The target is 4-hydroxyphenylpyruvate dioxygenase from Alphaproteobacteria.

Target sequence: MMPVNAPLHHVGVIQPDEETALAMMATLGLSEAYRGYVPQFHALCIFTHAVSGSPVEFVIPDGGPLLKFNKGAGGLHHLAFEVPDLAAVAAAFEAQGLRMLEPEPVKGAGPFLCNFLTPAATRGVIVEYVQPLPADWKG

Starting antibody Fv, numbered sequentially along each chain: VH: QVQLQQSGSEMARPGASVKLPCKASGDDLDNLVFHWVKQRHGHGPEWIGNIVPILNSVNYAEKFKNKVTLTVDRSSRTVYMHLSRLTSEDSAVYYCTRQGLKPKEHYWGQGTSLTVSS VL: DILMTQTPLSLPVSLGDQASISCRSSQNLELLDGDAILEWYLQRPGQSPKLLIYKVTKRFSGVPDRFSGSGSGTDFTLKISRVEAEDLGIYYCFQILFVQGTFGGGTKLEIK

Co-folded model of the target and the binder:
Amino acid sequence: MMPVNAPLHHVGVIQPDEETALAMMATLGLSEAYRGYVPQFHALCIFTHAVSGSPVEFVIPDGGPLLKFNKGAGGLHHLAFEVPDLAAVAAAFEAQGLRMLEPEPVKGAGPFLCNFLTPAATRGVIVEYVQPLPADWKG
Amino acid sequence: QVQLQQSGSEMARPGASVKLPCKASGDDLDNLVFHWVKQRHGHGPEWIGNIVPILNSVNYAEKFKNKVTLTVDRSSRTVYMHLSRLTSEDSAVYYCTRQGLKPKEHYWGQGTSLTVSS
Amino acid sequence: DILMTQTPLSLPVSLGDQASISCRSSQNLELLDGDAILEWYLQRPGQSPKLLIYKVTKRFSGVPDRFSGSGSGTDFTLKISRVEAEDLGIYYCFQILFVQGTFGGGTKLEIK
């Protein structure tokens, strides 16, 4: 099996609240680039600047199953890879007998659509795929 | 109209290698998935593996992983199946198929008849 | 590997009959909490196989509505409500769960 040759878009880290996320950002020398709330995931997401490489996304849930991740302590949650066409990627996974978690793409905290592979397909590693959108995209 | 072009027949000697082409016309390769299927005379088909260009992914059935290599040449729009260390058991018809992802399409090539004999 | 077992191996019919072909998998094909990726193909003599049904129940473009698929879990069925001469040949089921594809052994639909 050849590896997916998609650039790493971001790494997702769950934090229990905004204060804790901001403290971790300060400790790591990271600064906020933008933020957005994702209703589908019941979470505030804060993207950081990256000088080179891929940003860290801080995910701060206010509901749903993410509240219980790592017994509520949070931590490293997911890898996200950039793809040009998320619908085609979802269909390509289906053609290989794999499935994406959400039936339709979800608008992320920034200018992108996203979806996840089911964890069974990746032996417990949480993998997200994102499709960049134009800044003026309205859906 | 021919959506997949395969060679009609190929001959090889035991121990040799062969490279079977499957040329796709139209559509973006990143909108296609290619499967290869072996069918010996009088037998049912066997799935060999697939190549998924948009994912840069190649997958093999366990039975074939040490026999077959699948590659794609984007400039010629051709998927190749490389078969190595040929034996008479490799004599079969080899089909390539393509699945279109958006919209859904499904085509089989006409097959390449491979004969391996002394 | 997931073993796909088809029954019967041969199904003699008269034109106009109903026909039913069974495919059983050695593992549950719905392990990803959704519709199984189960396909049905028809192969006429001297031709490549042609897709009839995908995702258990969905007819591929151009396939007549006399073909229907059903099933779940490990047990799947292809039905032909009224057999026509063009329907004769060998039928195969196919699955590809977790990127490991297997075909069934085939069911030959033939005239009595």

All structures and changes in binding described here are computed predictions, not measurements.

## Light-chain 34, 97 and 98

Light-chain Gly34Tyr, Leu97Phe and Phe98Pro are together predicted to be damaging. The mutant cannot be placed reliably on the target. The original Phe98 rests against target Leu98 and forms a main-chain hydrogen bond with target Gly97, while the other two positions only graze the surface. Proline lacks an amide hydrogen and restricts the backbone, making it a plausible but unproven cause.

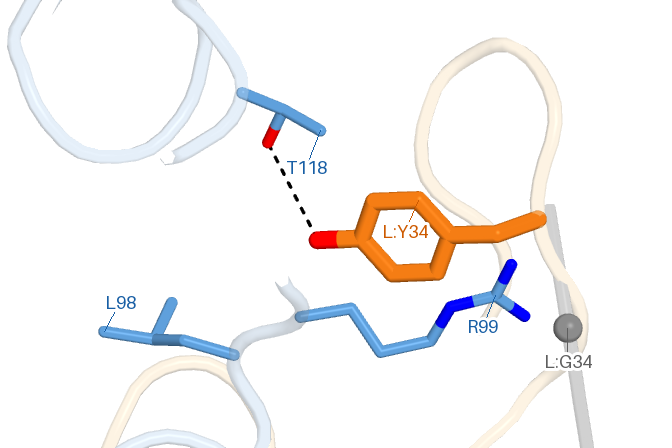
Light-chain Gly34Tyr beside target Leu98, Arg99 and Thr118, with the old side chain in gray, the new in orange and target residues in blue. Dashes in these pictures mark polar contacts in a single prediction; some don't hold up in repeat predictions, and the text doesn't count them.

## Heavy-chain 102, light-chain 35 and 37

Heavy-chain Lys102Phe with light-chain Asp35Glu and Ile37Arg is predicted to be tolerated, with no clear gain. Phe102 gives up a salt bridge to target Asp85 but covers target Ala91 as well as Ala87 and Ala88. Arg37 forms a salt bridge with target Glu94, and Glu35 makes no lasting contact. The gains and losses may cancel, and the starting design remains the running best.

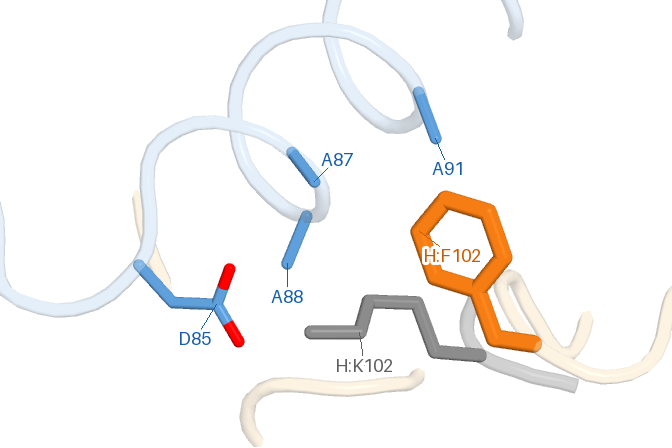
Heavy-chain Lys102Phe with target Asp85, Ala87, Ala88 and Ala91.

## Heavy-chain 52, 55 and 57

The heavy-chain replacements Val52Leu, Leu55Phe and Ser57Tyr are expected to hurt badly. In the running best, Val52 lies against target Gln96, Ser57 skims it, and Leu55 meets target Val89, Ala92 and Phe93. All three CDR-H2 side chains grow, and no dependable binding mode emerges, perhaps because the loop has too little room.

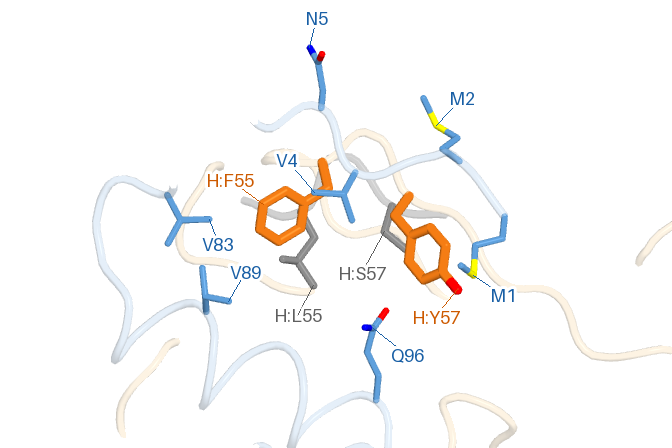
Heavy-chain Leu55Phe and Ser57Tyr, overlaid on the earlier pose, near target Val4, Asn5, Val89 and Gln96.

## Heavy-chain 33

On its own, heavy-chain Val33Thr is predicted to be damaging. Val33 sits at the edge of contact with target Ala95, and the mutant's position on the target is uncertain. Threonine is about the same size but trades a methyl for a hydroxyl, which suggests that this spot prefers a nonpolar group.

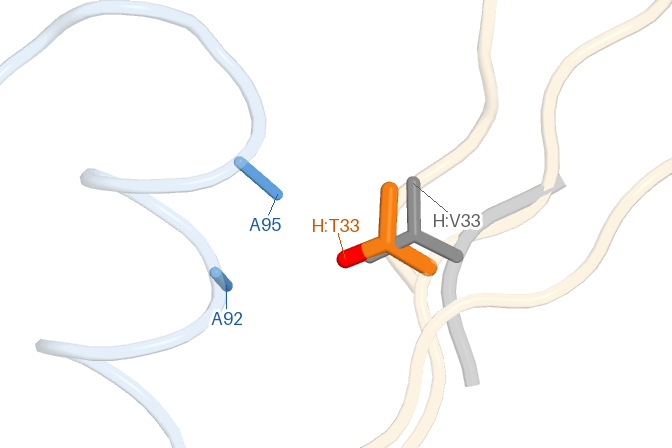
Heavy-chain Val33Thr with target Ala92 and Ala95.

## Heavy-chain 50 and 59, light-chain 35

Combining heavy-chain Asn50Leu and Asn59Gln with light-chain Asp35Glu leaves predicted binding about the same. Leu50 settles against target Gln96, but Gln59 loses the hydrogen bond that asparagine makes to that residue. Glu35 pairs with target Arg99 while approaching the like-charged target Glu94. Both sites seem to trade a benefit for a cost, and the running best stands.

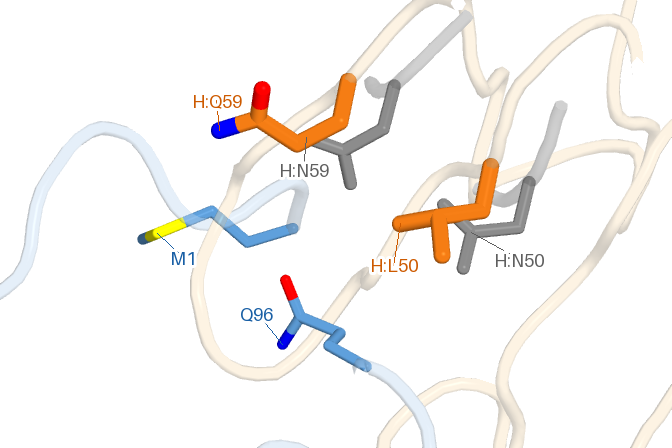
Heavy-chain Asn59Gln and Asn50Leu with target Met1 and Gln96.

## Heavy-chain 55 and 59, light-chain 32 and 99

Heavy-chain Leu55Met and Asn59Lys plus light-chain Leu32Glu and Val99Ala are expected to hurt. Each alters an existing contact: Leu55 with the target helix, Asn59 with target Gln96, Leu32 with target Leu98 and Arg99, and Val99 with target Gln96 and Leu98. Without a trustworthy model of the new complex, no single replacement can be blamed.

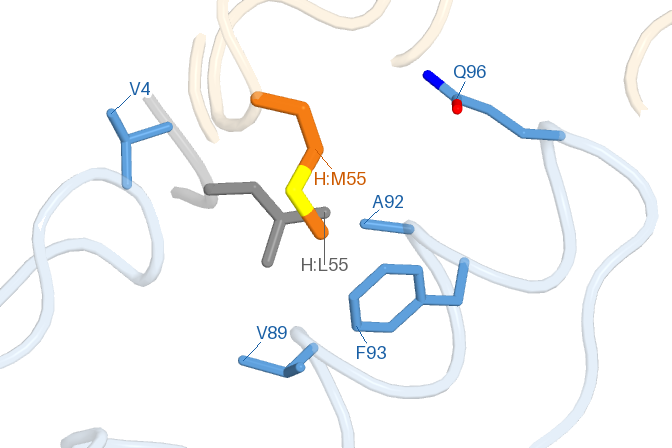
Heavy-chain Leu55Met with target Val89, Ala92, Phe93 and Gln96.

## Heavy-chain 31

The single replacement heavy-chain Asn31Tyr is predicted to be advantageous. Asparagine has no stable contact here, whereas tyrosine hydrogen-bonds to target Asp85 and lies against both Asp85 and Ala88. A long aromatic side chain with a polar tip appears well suited to an alanine beside a carboxylate. This mutant becomes the running best.

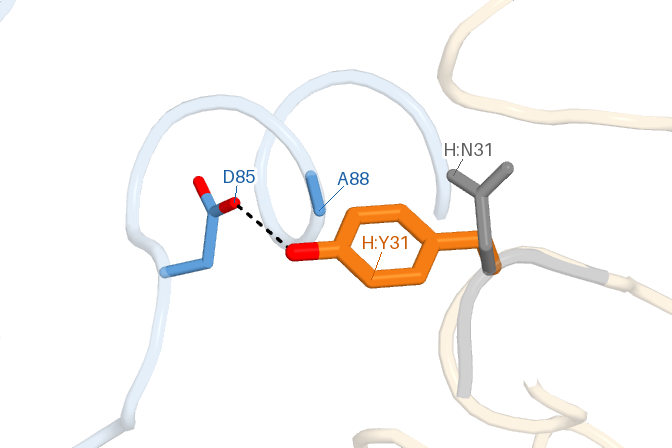
Heavy-chain Asn31Tyr with target Asp85 and Ala88.

## Light-chain 34, 97 and 99

Light-chain Gly34Leu, Leu97Lys and Val99Leu are expected to help. Leu34 reaches target Arg99, which glycine does not. Leu99 keeps the main-chain hydrogen bond to target Gln96, and Lys97 stays peripheral. The heavy chain adjusts too: Val33 and Asn50 engage target Ala95, while Leu55 leaves target Val89. The benefit could come from the added packing or this adjustment, and all three replacements enter the running best.

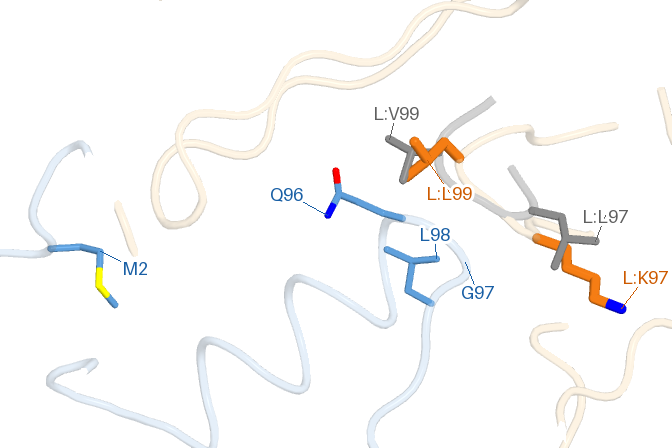
Light-chain Val99Leu and Leu97Lys with target Gln96, Gly97 and Leu98.

## Heavy-chain 31 and 57, light-chain 32 and 97

A mutant carrying heavy-chain Tyr31Leu and Ser57Ala with light-chain Leu32Asp and Lys97Arg is predicted to be severely damaging. The heavy-chain replacements remove the hydroxyls that bond to target Asp85 and Gln96, respectively. Asp32 puts a charge where leucine now touches target Thr118, and position 97 has little contact to lose. The missing hydrogen bonds are a reasonable explanation, though the mutant's pose is unresolved.

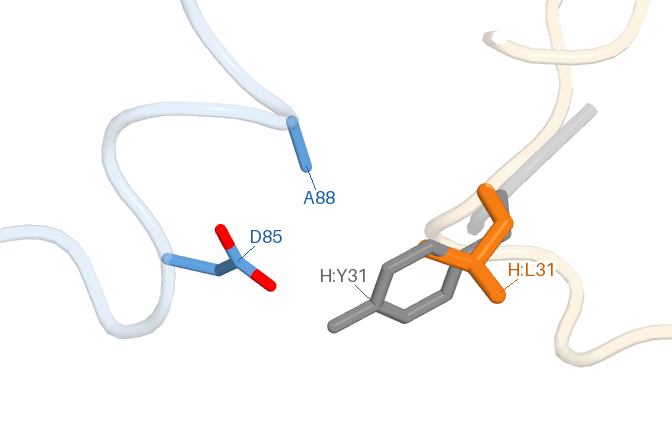
Heavy-chain Tyr31Leu with target Asp85 and Ala88.

## Heavy-chain 31, 54 and 102

Heavy-chain Tyr31Lys, Ile54Val and Lys102Phe are expected to hurt substantially. Lys31 only brushes target Asp85, and Phe102 again exchanges the salt bridge for the three target alanines, so both polar links to Asp85 vanish. Val54 still meets target Ala88 and Val89, but heavy-chain Val33 and Asn50 lose target Ala95. Since Phe102 appeared earlier in a tolerated mutant, losing the tyrosine is the likelier problem.

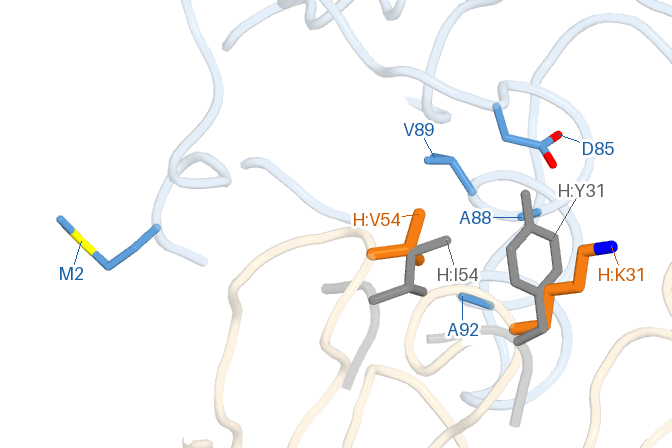
Heavy-chain Ile54Val and Tyr31Lys with target Asp85, Ala88, Val89 and Ala92.

## Heavy-chain 56 and 57, light-chain 32

With heavy-chain Asn56Asp and Ser57Pro and light-chain Leu32Ile, predicted binding falls sharply. Asn56 has no persistent partner, but Ser57 hydrogen-bonds to target Gln96 and Leu32 touches target Thr118. Proline removes the hydroxyl and may distort CDR-H2. The modelling gives no reliable complex in which to check this.

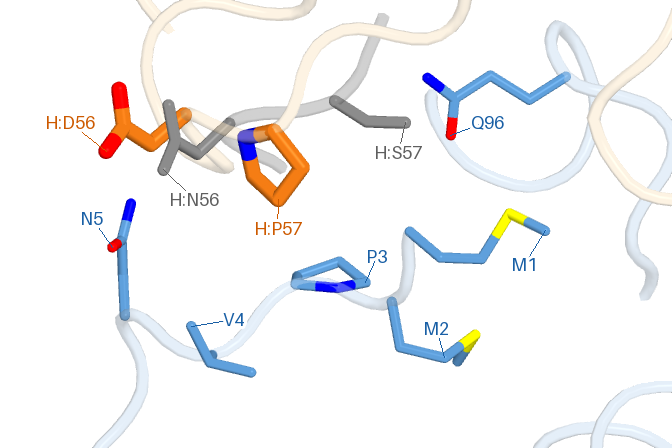
Heavy-chain Ser57Pro and Asn56Asp near target Met1 to Asn5 and Gln96.

## Heavy-chain 31 and 55, light-chain 96 and 99

Heavy-chain Tyr31Asp and Leu55Phe, joined by light-chain Ile96Thr and Leu99Ile, are predicted to be highly damaging. Asp31 would bring a negative charge toward target Asp85, and Phe55 adds bulk against target Ala92 and Phe93. The light-chain replacements alter two nonpolar contacts around target Gln96. Any of these could contribute, and the mutant has no well-defined pose.

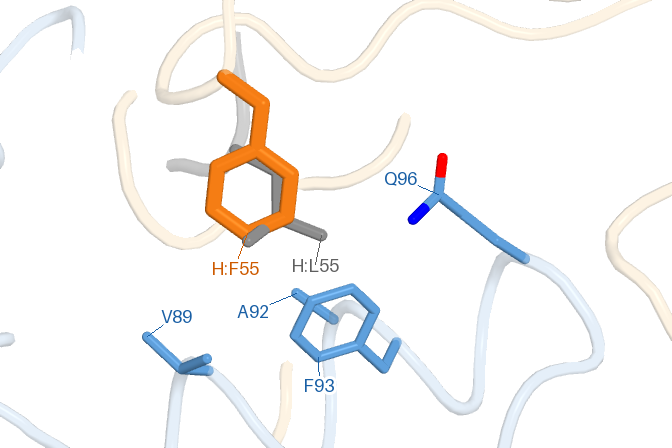
Heavy-chain Leu55Phe, superimposed on the earlier pose, with target Val89, Ala92, Phe93 and Gln96.

## Light-chain 37

Light-chain Ile37Val alone is expected to hurt. Isoleucine spans target Glu94, Gly97 and Arg99, while valine, one carbon shorter, only grazes the first two. Heavy-chain Asn50 also loses its bond to the backbone of target Ala95. Reach seems to matter here, which fits the long arginine in an earlier tolerated mutant.

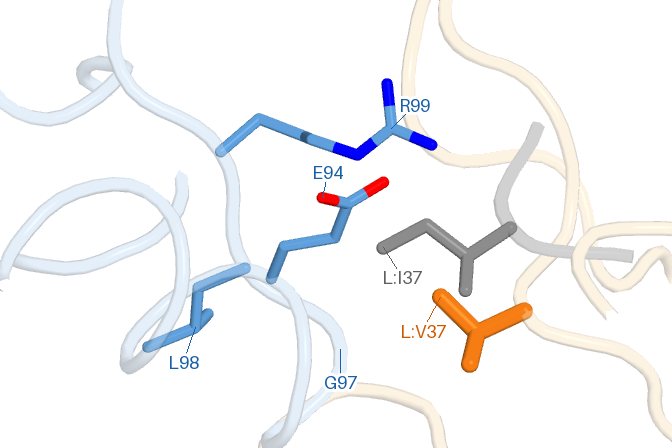
Light-chain Ile37Val with target Glu94, Gly97, Leu98 and Arg99.

## Heavy-chain 102, light-chain 32, 33 and 99

Heavy-chain Lys102Leu together with light-chain Leu32Asp, Asp33Gly and Leu99Arg is predicted to be advantageous. Leu102 trades the salt bridge to target Asp85 for nonpolar contact with target Ala87 and Ala88. Asp32 hydrogen-bonds to target Thr118 and the backbone of target Ala120, while Gly33 stays clear of the target. Light-chain Arg99 loses leucine's packing but keeps the main-chain bond to target Gln96.

The new hydrogen bonds are an appealing explanation, but Asp32 also occurred in a severely damaging mutant, so its value may depend on the accompanying replacements. All four pass into the running best.

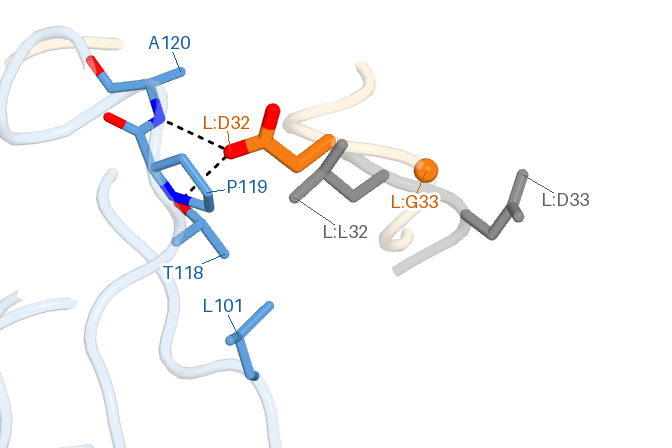
Light-chain Leu32Asp and Asp33Gly with target Thr118, Pro119 and Ala120.

## Heavy-chain 30, 50 and 57, light-chain 32

Heavy-chain Asp30Leu, Asn50Asp and Ser57Asp with light-chain Asp32Asn are expected to hurt greatly. Asp30 has no regular partner, but the other three original residues all make hydrogen bonds: Asn50 to the backbone of target Ala95, Ser57 to target Gln96, and Asp32 to target Thr118 and Ala120. Two new carboxylates in CDR-H2 may disrupt that network, although no credible pose is available to show it.

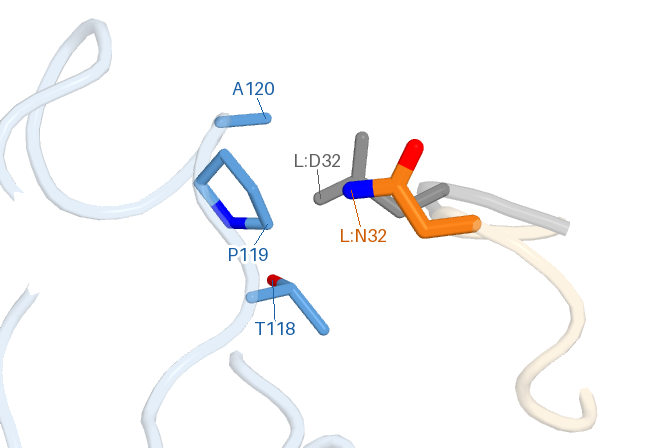
Light-chain Asp32Asn, laid over the earlier pose, with target Thr118, Pro119 and Ala120.

## The resulting design

The best design overall carries heavy-chain Asn31Tyr and Lys102Leu, and light-chain Leu32Asp, Asp33Gly, Gly34Leu, Leu97Lys and Val99Arg. It is predicted to bind far better than the start, with moderate confidence in the modelled interface.

Final sequence: VH: QVQLQQSGSEMARPGASVKLPCKASGDDLDYLVFHWVKQRHGHGPEWIGNIVPILNSVNYAEKFKNKVTLTVDRSSRTVYMHLSRLTSEDSAVYYCTRQGLLPKEHYWGQGTSLTVSS VL: DILMTQTPLSLPVSLGDQASISCRSSQNLELDGLDAILEWYLQRPGQSPKLLIYKVTKRFSGVPDRFSGSGSGTDFTLKISRVEAEDLGIYYCFQIKFRQGTFGGGTKLEIK

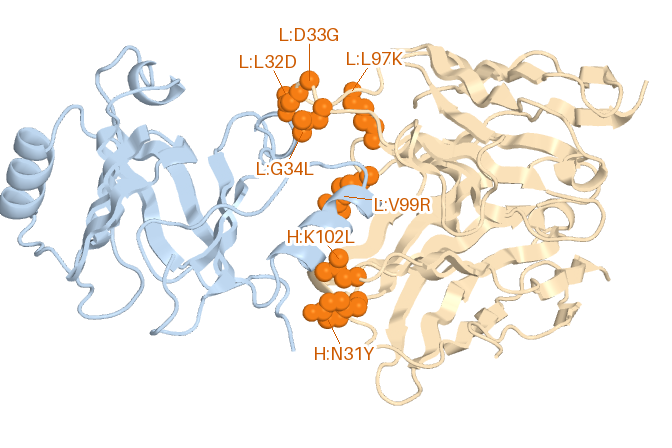
The final complex, with the target in pale blue, the binder in pale orange and side chains that differ from the start as orange spheres.

## What the target wants

The predictions favor nonpolar cover for the alanine-rich target helix from Ala87 to Gln96, supplied by heavy-chain Val33, Val52, Ile54, Leu55, Leu101 and Leu102. At target Asp85 they favor heavy-chain Tyr31, the only gain traced to a single replacement, while the salt bridge from heavy-chain 102 appears dispensable. Neutral polar groups at heavy-chain Asn50, Ser57 and Asn59 bond to target Ala95 and Gln96.

In the light chain, positions 98 and 99 make main-chain bonds to target Gly97 and Gln96, and valine, leucine and arginine all preserve the bond at 99. Position 37 appears to need at least the reach of isoleucine. Leu34 against target Arg99, Lys55 paired with target Glu94, and Asp32 at target Thr118 and Ala120 complete the modelled interface.

The predictions argue against a hydroxyl at heavy-chain 33 and a shorter side chain at light-chain 37. On weaker evidence from combined replacements, they also discourage replacing heavy-chain Tyr31 or Ser57, adding aromatic bulk or acidic residues to CDR-H2, and placing proline at a hydrogen-bonding position.